# Design review: a minibinder for the ascorbate-specific PTS system EIIA component

The target is the ascorbate-specific PTS system EIIA component from Bacilli.

Target sequence: MLQGLLLEEDIQFEDKVENWEDAIRLVAHPLLRKGKIEESYITAMIQNVKENGPFIHIGDHLALPHSRPEDGVREKGMSLLKLSEPINLLNDPEHPISVFICLAASDNTTHLNALISLTKILSKKENLKALLESTTVDTVSQVLKGE

Starting binder sequence: QKYKKVSIAARILGIILGYLFYPYVKKVMKLSEKFAEELTKEEHLEIAEEWKKGDLSAESLIKAMRKVAKKYGKEDALELVEEIEELLEKAKKQ

A model of the two together, with the target as the first chain:
């Protein structure tokens, strides 16, 4: 399910970011640059967190920024940002994040199937640990292949 | 601390519910948090598998949640499913 959605070129490693909003802008940047999303999609993802709280914090140091297709998705895509230094979502130390996975889906079926696939892969403790400890694109790719 | 108590499967189910129930995001997220505490990781994964068999609609998700909660005798979870179903009915009436 995730194979064609997350491309190795859309996986980024950075030491740190200035704030949590910049982390969302940075993880989304490959999709923006390729024209898969509009600026409005990034704005919507940030506003969703401000309005609804840290709901994208789905696991230990793991966040899943996303919004609705009508907020600015032109083409489905996925991207990932791994930070060496965690950033606190909403500046809240209860919500430290070191891995951001951005999901842009052009339709509900694609969106929901991607979420199901992530659930299956990341519910295994060894996979989550490998992702959080990853320092290379190859490691991230292998974890998210689901093998 | 309590973030580690709730599984990734439960967290993603909450995201799915918020996505499907867009007009009632805050209310459904509150209910989903309570629901997340009633089931195990394996039970949430079973909901996902059951839901995938259908059309990935809000209605089929409610049916999958109810089916798994009934299977494992989770009475408090069943009450939460009824509240979530009421939100779906409100959303349909607009």
């Amino acid at each position: 399910m995730l194979q064609g959605l997350l491309l190795e070129e859309d996986i980024q490693f950075e030491d740190k970011v200035e704030n949590w909003e910049d982390a969302i802008r940075l993880v989304a940047h490959p999709l923006l640059r390729k024209g898969k999303i509009e600026e409005s999609y990034i704005t919507a993802m940030i506003q969703n967190v401000k309005e609804n709280g840290p709901f994208i914090h789905i696991g230990d140091h793991l966040a899943l920024p996303h919004s609705r297709p009508e907020d600015g998705v032109r083409e489905k895509g996925m991207s990932l940002l791994k930070l060496s230094e965690p950033i606190n979502l909403l500046n809240d130390p209860e919500h430290p994040i070191s891995v951001f996975i951005c999901l842009a889906a052009s339709d509900n079926t694609t969106h929901l199937n991607a979420l199901i696939s992530l659930t299956k892969i990341l519910s295994k403790k060894e996979n989550l640990k490998a992702l959080l400890e990853s320092t290379t694109v190859d490691t991230v790719s292998q974890v998210l292949k689901g093998e | 601390q309590k973030y580690k108590k709730v599984s990734i499967a439960a967290r993603i189910l909450g995201i799915i519910l918020g996505y499907l129930f867009y007009p009632y995001v805050k209310k459904v997220m509150k209910l989903s948090e309570k629901f997340a505490e009633e089931l195990t990781k394996e039970e949430h994964l079973e909901i996902a598998e059951e839901w995938k068999k259908g059309d990935l609609s809000a209605e089929s998700l409610i049916k999958a949640m109810r089916k798994v909660a009934k299977k494992y005798g989770k009475e408090d979870a069943l009450e939460l499913v009824e509240e979530i179903e009421e939100l779906l009915e409100k959303a349909k009436k607009q």

Every structure and binding outcome described here is computed, and none has been measured.

## 1. Tyrosine 22 to phenylalanine and glutamate 86 to lysine

Mutating the binder's tyrosine 22 to phenylalanine and glutamate 86 to lysine is predicted to stabilize the complex relative to the starting design. Phe22, in a loop, rests against target Arg68 as the tyrosine does, so that contact needs no hydroxyl. Position 86, in helix 5, has no lasting target contact with either charge. Elsewhere, binder Ile15 shifts from target Ile58 to Leu64, and binder Tyr19 loses its packing against target Arg68. Neither mutation can be credited alone, and both go forward in what is now the current lead.

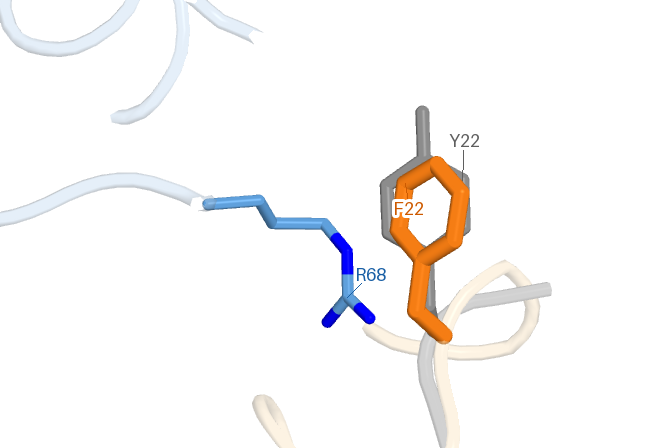
Tyrosine 22 to phenylalanine, with the old side chain in gray, the new one in orange and target Arg68 in blue. Here and below, any dashes link polar atoms that lie close in one sampled model; the text follows the consensus of the predictions, so the two can differ.

## 2. Arginine 11 to leucine

Changing arginine 11 to leucine in the binder's helix 1 is predicted to destabilize the complex severely. Arg11 lies against target Ile58, whereas the leucine candidate cannot be placed on the target with confidence. Leucine might seem a natural partner for isoleucine, but this site may need a long, flexible side chain with a charged tip that can reach water. The current lead keeps Arg11.

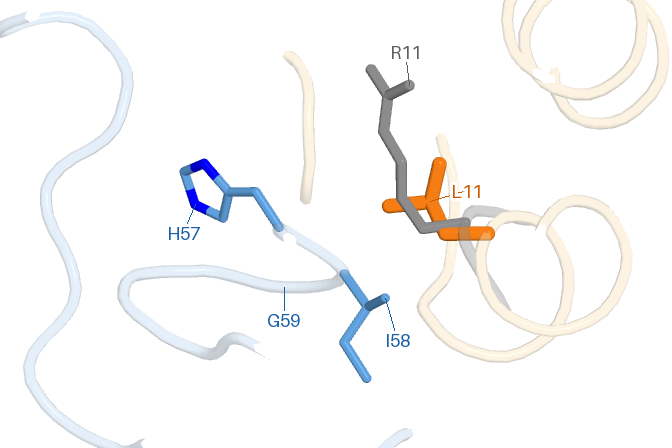
Arginine 11 to leucine, beside target His57, Ile58 and Gly59.

## 3. Isoleucine 8 to phenylalanine

A large predicted destabilization follows from mutating isoleucine 8 to phenylalanine, also in helix 1. Binder Ile8 sits in a hydrophobic patch formed by target Ile58, Leu122 and Leu128. With phenylalanine, no reliable binding arrangement emerges. The rigid ring may be too bulky for the patch, though there are no dependable new contacts to confirm this. The candidate is dropped.

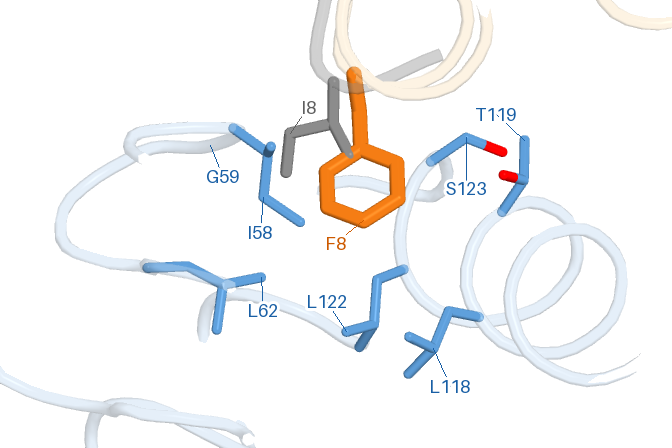
Isoleucine 8 to phenylalanine, with target residues including Ile58, Leu62, Leu118 and Leu122.

## 4. Tyrosine 19 to threonine

This candidate takes tyrosine 19 to threonine in helix 1 and is predicted to destabilize the complex greatly. Binder Tyr19 nestles against target Pro69, Asn108 and His111, with a hydrogen bond to Asn108 and a backbone hydrogen bond to Arg68. Of these partners, Thr19 keeps only His111, while forming a hydrogen bond to target His66. New contacts from binder Ile15 to target Ile58 and binder Val25 to target Asn52 do not compensate. Threonine is probably too short to span the site, and Tyr19 stays.

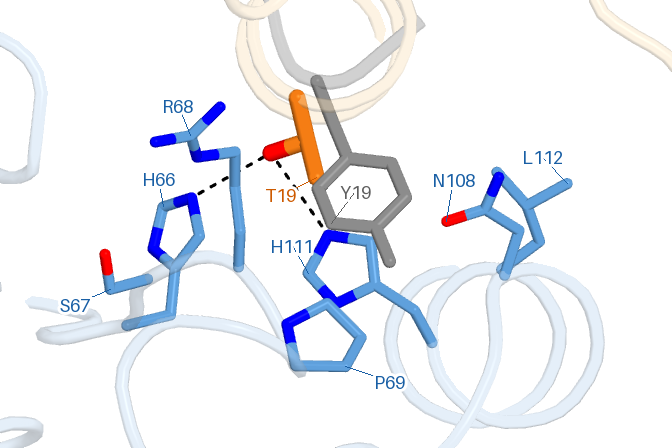
Tyrosine 19 to threonine, among target His66, Arg68, Pro69, Asn108 and His111.

## 5. Tyrosine 19 to histidine

Mutating tyrosine 19 to histidine is predicted to destabilize the complex. Binder His19 retains the hydrogen bond to target Asn108 and the contact with His111, but loses the packing against Pro69 and Asn108 and the backbone bond to Arg68. Binder Ile15 also parts from target Leu64. The penalty is milder than with threonine, which suggests that a small polar ring does part of tyrosine's job, while the larger ring is needed to fill the site. The current lead is unchanged.

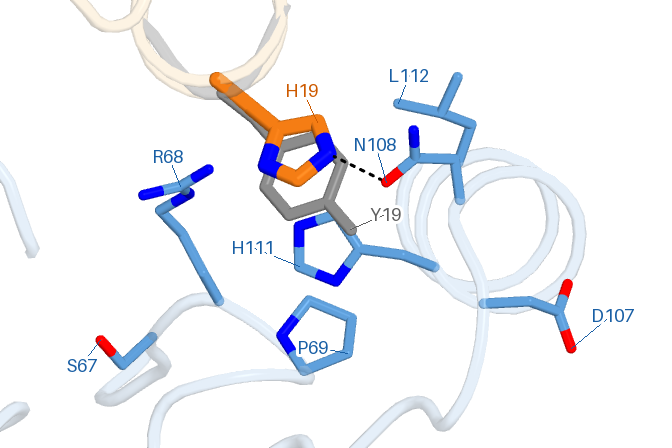
Tyrosine 19 to histidine, near target Arg68, Pro69, Asn108 and His111.

## 6. Glutamate 49 to aspartate and leucine 56 to threonine

Together, glutamate 49 to aspartate in helix 3 and leucine 56 to threonine in a loop are predicted to destabilize the complex. Binder Asp49, although shorter, preserves the salt bridge to target Lys120. Binder Thr56 only grazes target Leu112, which the leucine meets fully. The weakened hydrophobic contact is the more visible explanation, but the pairing prevents assigning the loss to either mutation. Neither is kept.

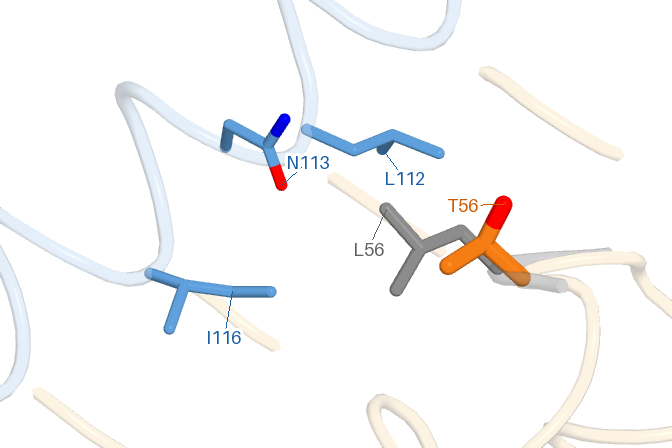
Leucine 56 to threonine, next to target Leu112, Asn113 and Ile116.

## 7. Lysine 52 to glycine

The helix 3 mutation of lysine 52 to glycine is predicted to stabilize the complex. Binder Lys52 leans on target Ile116 but also brings a positive charge close to target Lys120. Glycine removes that charge and keeps only marginal contact with Ile116, while binder Ile15 loses touch with target Leu64. Relief of repulsion plausibly outweighs both the lost packing and glycine's usual cost in a helix. This candidate becomes the current lead.

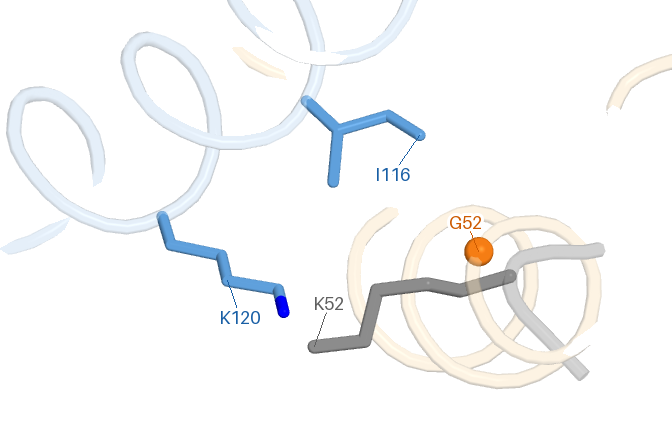
Lysine 52 to glycine, with target Ile116 and Lys120.

## 8. Phenylalanine 22 to proline

Taking phenylalanine 22 to proline stabilizes the modelled complex. The ring of binder Phe22 lies against target Arg68, which proline hardly reaches, so the contacts do not explain the gain. One possibility is that proline, by restricting the backbone, holds the loop between helices 1 and 2 in a useful shape. Pro22 is carried forward in the current lead.

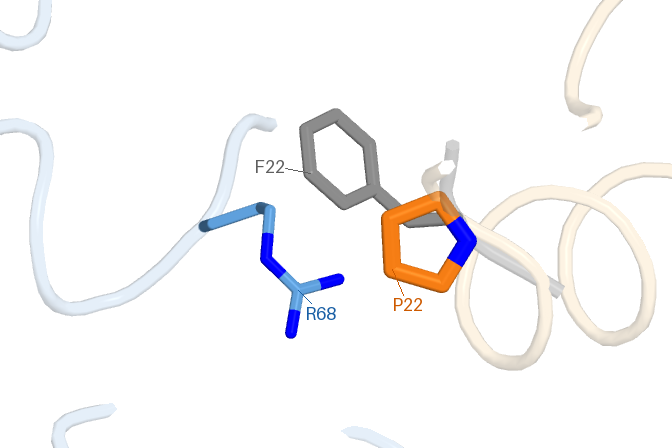
Phenylalanine 22 to proline, alongside target Arg68.

## 9. Lysine 26 to phenylalanine

In helix 2, changing lysine 26 to phenylalanine is predicted to destabilize the complex. In the current lead, Lys26 donates a hydrogen bond to the backbone of target Glu51. The phenylalanine side chain has no donor and settles against target Asn52 instead. This polar part of the target appears better served by a hydrogen bond than by a nonpolar ring, and Lys26 remains.

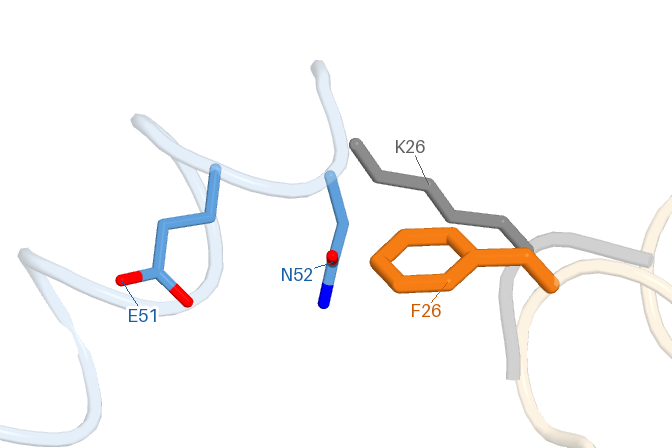
Lysine 26 to phenylalanine, beside target Glu51 and Asn52.

## 10. Isoleucine 8 to phenylalanine

Isoleucine 8 to phenylalanine, now in a binder carrying Gly52 and Pro22, is again predicted to destabilize the complex sharply. This time the contacts can be read: the ring keeps target Ile58 and Leu122, adds Leu62, Leu118 and Thr119, and gives up Leu128. Binder Leu56 also gains target Ile116.

However, binder Ile15 loses target Leu115, binder Tyr19 loses target Leu112, and the bond from binder Lys26 to target Glu51 disappears. Accommodating the ring seems to unseat the rest of the binder, so Ile8 is retained.

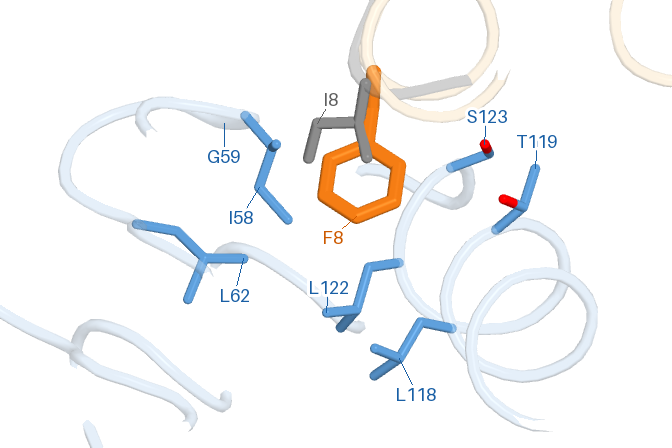
Isoleucine 8 to phenylalanine, among target Ile58, Leu62, Leu118, Thr119 and Leu122.

## 11. Methionine 29 to leucine

Mutating methionine 29 to leucine in helix 2 is predicted to stabilize the complex. Binder Met29 contacts target Phe55, and leucine holds that contact while also reaching target Asn52. Leucine is similarly hydrophobic but branched and less flexible, so it may settle against the aromatic ring at a smaller cost in freedom of movement. Leu29 joins the current lead.

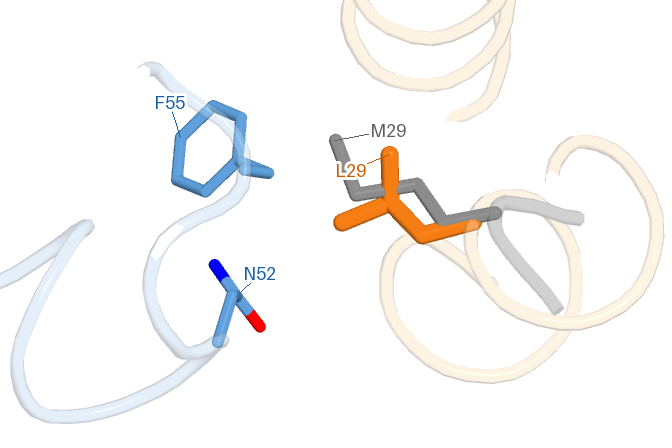
Methionine 29 to leucine, with target Asn52 and Phe55.

## 12. Isoleucine 8 to valine

Shortening isoleucine 8 to valine leaves predicted stability about the same. Binder Val8 still meets target Ile58 and Leu122 but no longer reaches Leu128, while binder Ile15 picks up target Ile58. Set beside the phenylalanine candidates, this suggests that the patch tolerates a slightly smaller branched side chain far more readily than a large ring. With no clear gain, the current lead keeps isoleucine.

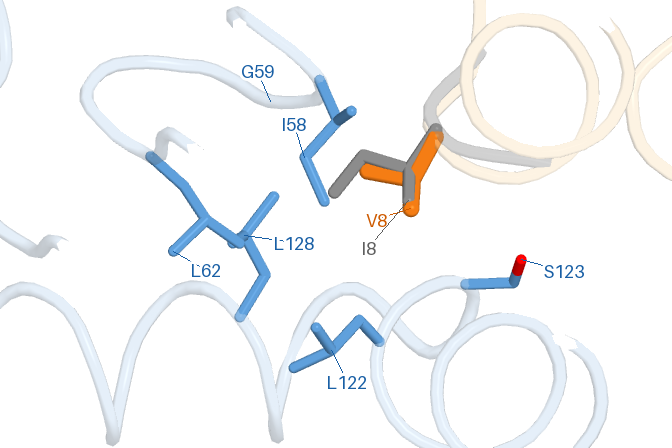
Isoleucine 8 to valine, near target Ile58, Leu122 and Leu128.

## 13. Arginine 11 to lysine

The mutation of arginine 11 to lysine is predicted to be essentially neutral. Binder Lys11 lies against target Ile58 just as arginine does. Both offer a long aliphatic stem ending in a positive charge, which leucine lacks. Length, charge or both therefore seem to matter more than arginine's particular head group. Arg11 stays in place.

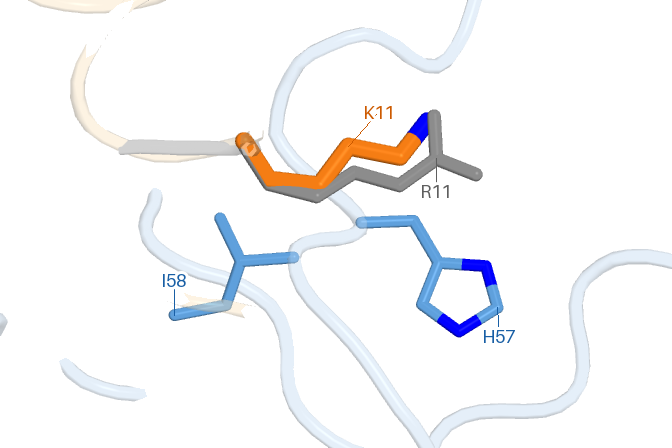
Arginine 11 to lysine, next to target His57 and Ile58.

## 14. Isoleucine 15 to tyrosine

Changing isoleucine 15 to tyrosine in helix 1 is predicted to destabilize the complex by a wide margin. Binder Ile15 fits against target Leu64, His66 and Leu115. Tyrosine trades Leu115 for target Phe55 and Ile56, and forms hydrogen bonds to His66 and the Leu64 backbone. Binder Ile8 also gains target Gly59.

The losses are widespread: binder Tyr19 leaves target Pro69, binder Leu29 leaves target Asn52, and the salt bridge from binder Glu49 to target Lys120 breaks. As at position 8, a ring probably makes its local contacts by displacing the binder. The candidate is set aside.

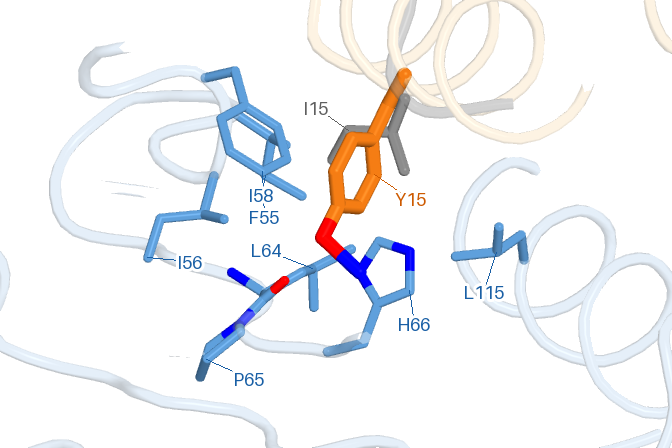
Isoleucine 15 to tyrosine, among target Phe55, Ile56, Leu64, His66 and Leu115.

## 15. Tryptophan 51 to methionine

Predicted stability hardly changes on mutating tryptophan 51 to methionine in helix 3. Either side chain covers target Leu112 and Ile116, so a flexible hydrophobic chain can apparently stand in for the indole ring. Added contacts from binder Leu20 to target Leu112 and binder Pro22 to target Arg68 bring no clear advantage. The mutation is not carried forward.

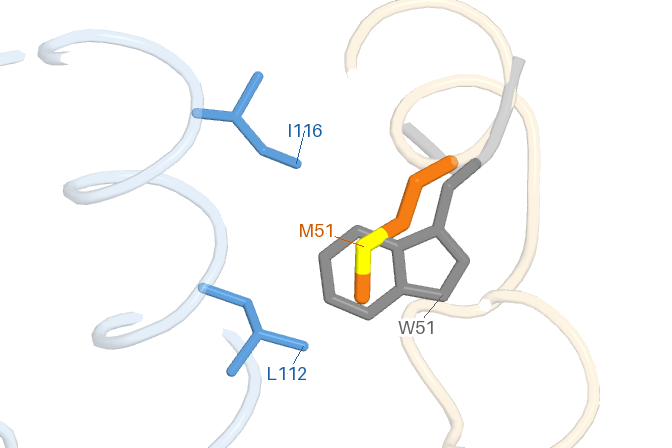
Tryptophan 51 to methionine, beside target Leu112 and Ile116.

## 16. Alanine 9 to serine and isoleucine 15 to phenylalanine

Combining alanine 9 to serine with isoleucine 15 to phenylalanine, both in helix 1, is predicted to destabilize the complex severely. In the current lead, Ala9 only brushes target Thr119 and Ser123, while binder Ile15 is seated against target Leu64, His66 and Leu115. The candidate's placement is too uncertain to yield contacts. The tyrosine result points toward the ring at position 15, but a contribution from serine cannot be excluded. Both mutations are discarded.

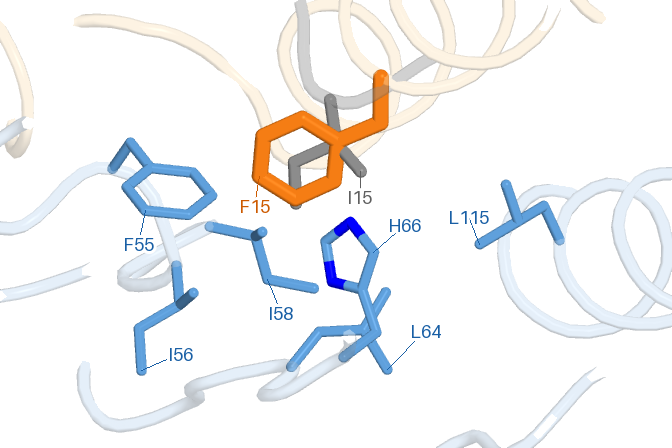
Isoleucine 15 to phenylalanine, with target residues including Phe55, Leu64, His66 and Leu115.

## 17. Leucine 56 to methionine

The loop mutation of leucine 56 to methionine destabilizes the predicted complex. Binder Met56 keeps leucine's contact with target Leu112 and extends to Asn113 and Ile116, but the salt bridge between binder Glu49 and target Lys120 is lost. The longer side chain may nudge neighboring helix 3 out of position. The earlier threonine candidate, though it carries a second mutation, is also consistent with leucine being a good size here. Leu56 is retained.

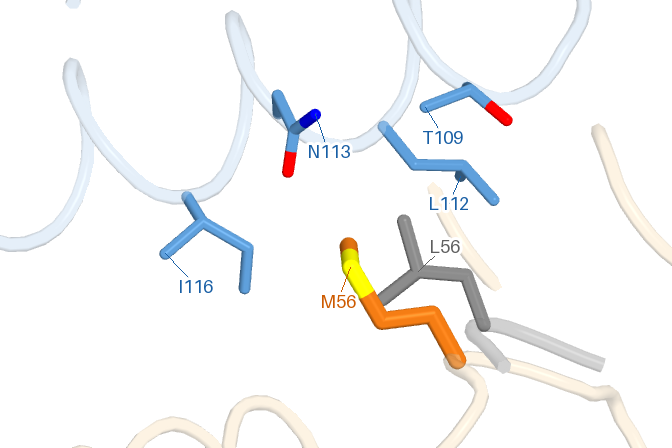
Leucine 56 to methionine, near target Thr109, Leu112, Asn113 and Ile116.

## 18. Tryptophan 51 to tyrosine

Mutating tryptophan 51 to tyrosine is predicted to stabilize the complex. Binder Tyr51 stays against target Ile116 but gives up Leu112, and binder Leu29 loses target Asn52. These losses do not account for the improvement. Since methionine is neutral here, shedding bulk alone seems insufficient, and a smaller ring with a polar tip may suit the surroundings better. This candidate becomes the current lead.

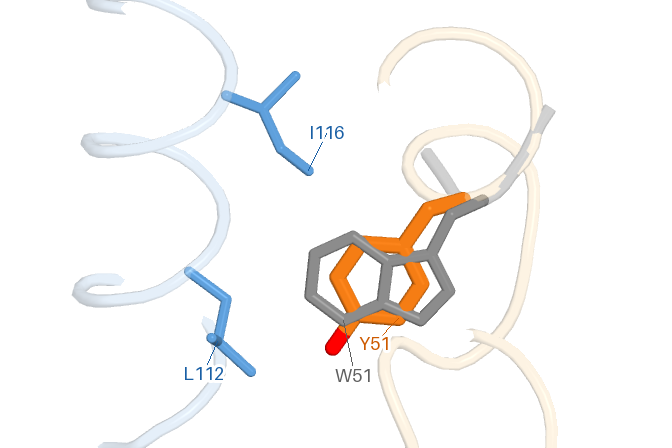
Tryptophan 51 to tyrosine, alongside target Leu112 and Ile116.

## The final design and what the target wants

Candidate 18 is the best overall, with a confidently modelled interface and a complex predicted to be far more stable than the starting one. It differs from the starting binder at Pro22, Leu29, Tyr51, Gly52 and Lys86, the last of which is never tested alone.

Final binder sequence: QKYKKVSIAARILGIILGYLFPPYVKKVLKLSEKFAEELTKEEHLEIAEEYGKGDLSAESLIKAMRKVAKKYGKEDALELVEEIEKLLEKAKKQ

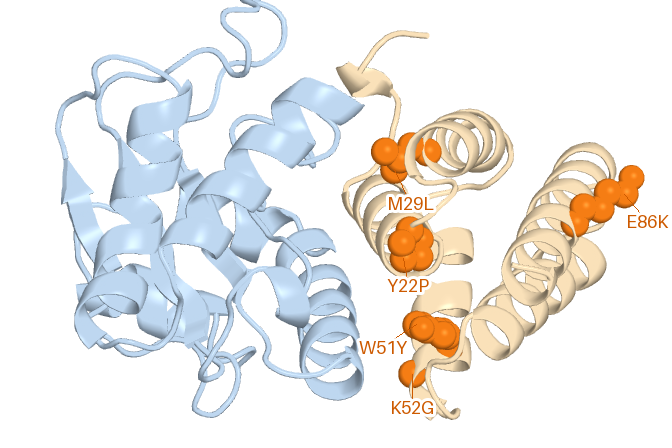
The final complex, with the target in pale blue, the binder in pale orange and side chains that differ from the start as orange spheres.

The predictions favor an interface built on the binder's helix 1. Its Ile8, Ile12, Ile15 and Ile16 cover a hydrophobic surface that includes target Ile58, Leu64, Leu112, Leu115, Leu118 and Leu122, although binder positions 12 and 16 are never varied. Position 8 suits isoleucine or valine, position 15 suits isoleucine, and position 11 takes a long, positively charged residue. Tyrosine is preferred at 19, where it spans target Arg68, Pro69, Asn108 and His111 with both packing and hydrogen bonds.

Around that helix, the models favor proline at binder position 22, lysine over phenylalanine at 26, and leucine at 29 against target Phe55. They also favor tyrosine at 51 against target Ile116, leucine at 56 against target Leu112, and glycine over lysine at 52, near target Lys120.

The predictions argue against aromatic rings at binder positions 8 and 15, leucine at 11, smaller residues at 19 and, probably, positive charge beside target Lys120. Extra local contacts are a poor guide to predicted stability when they come at the expense of the fit elsewhere.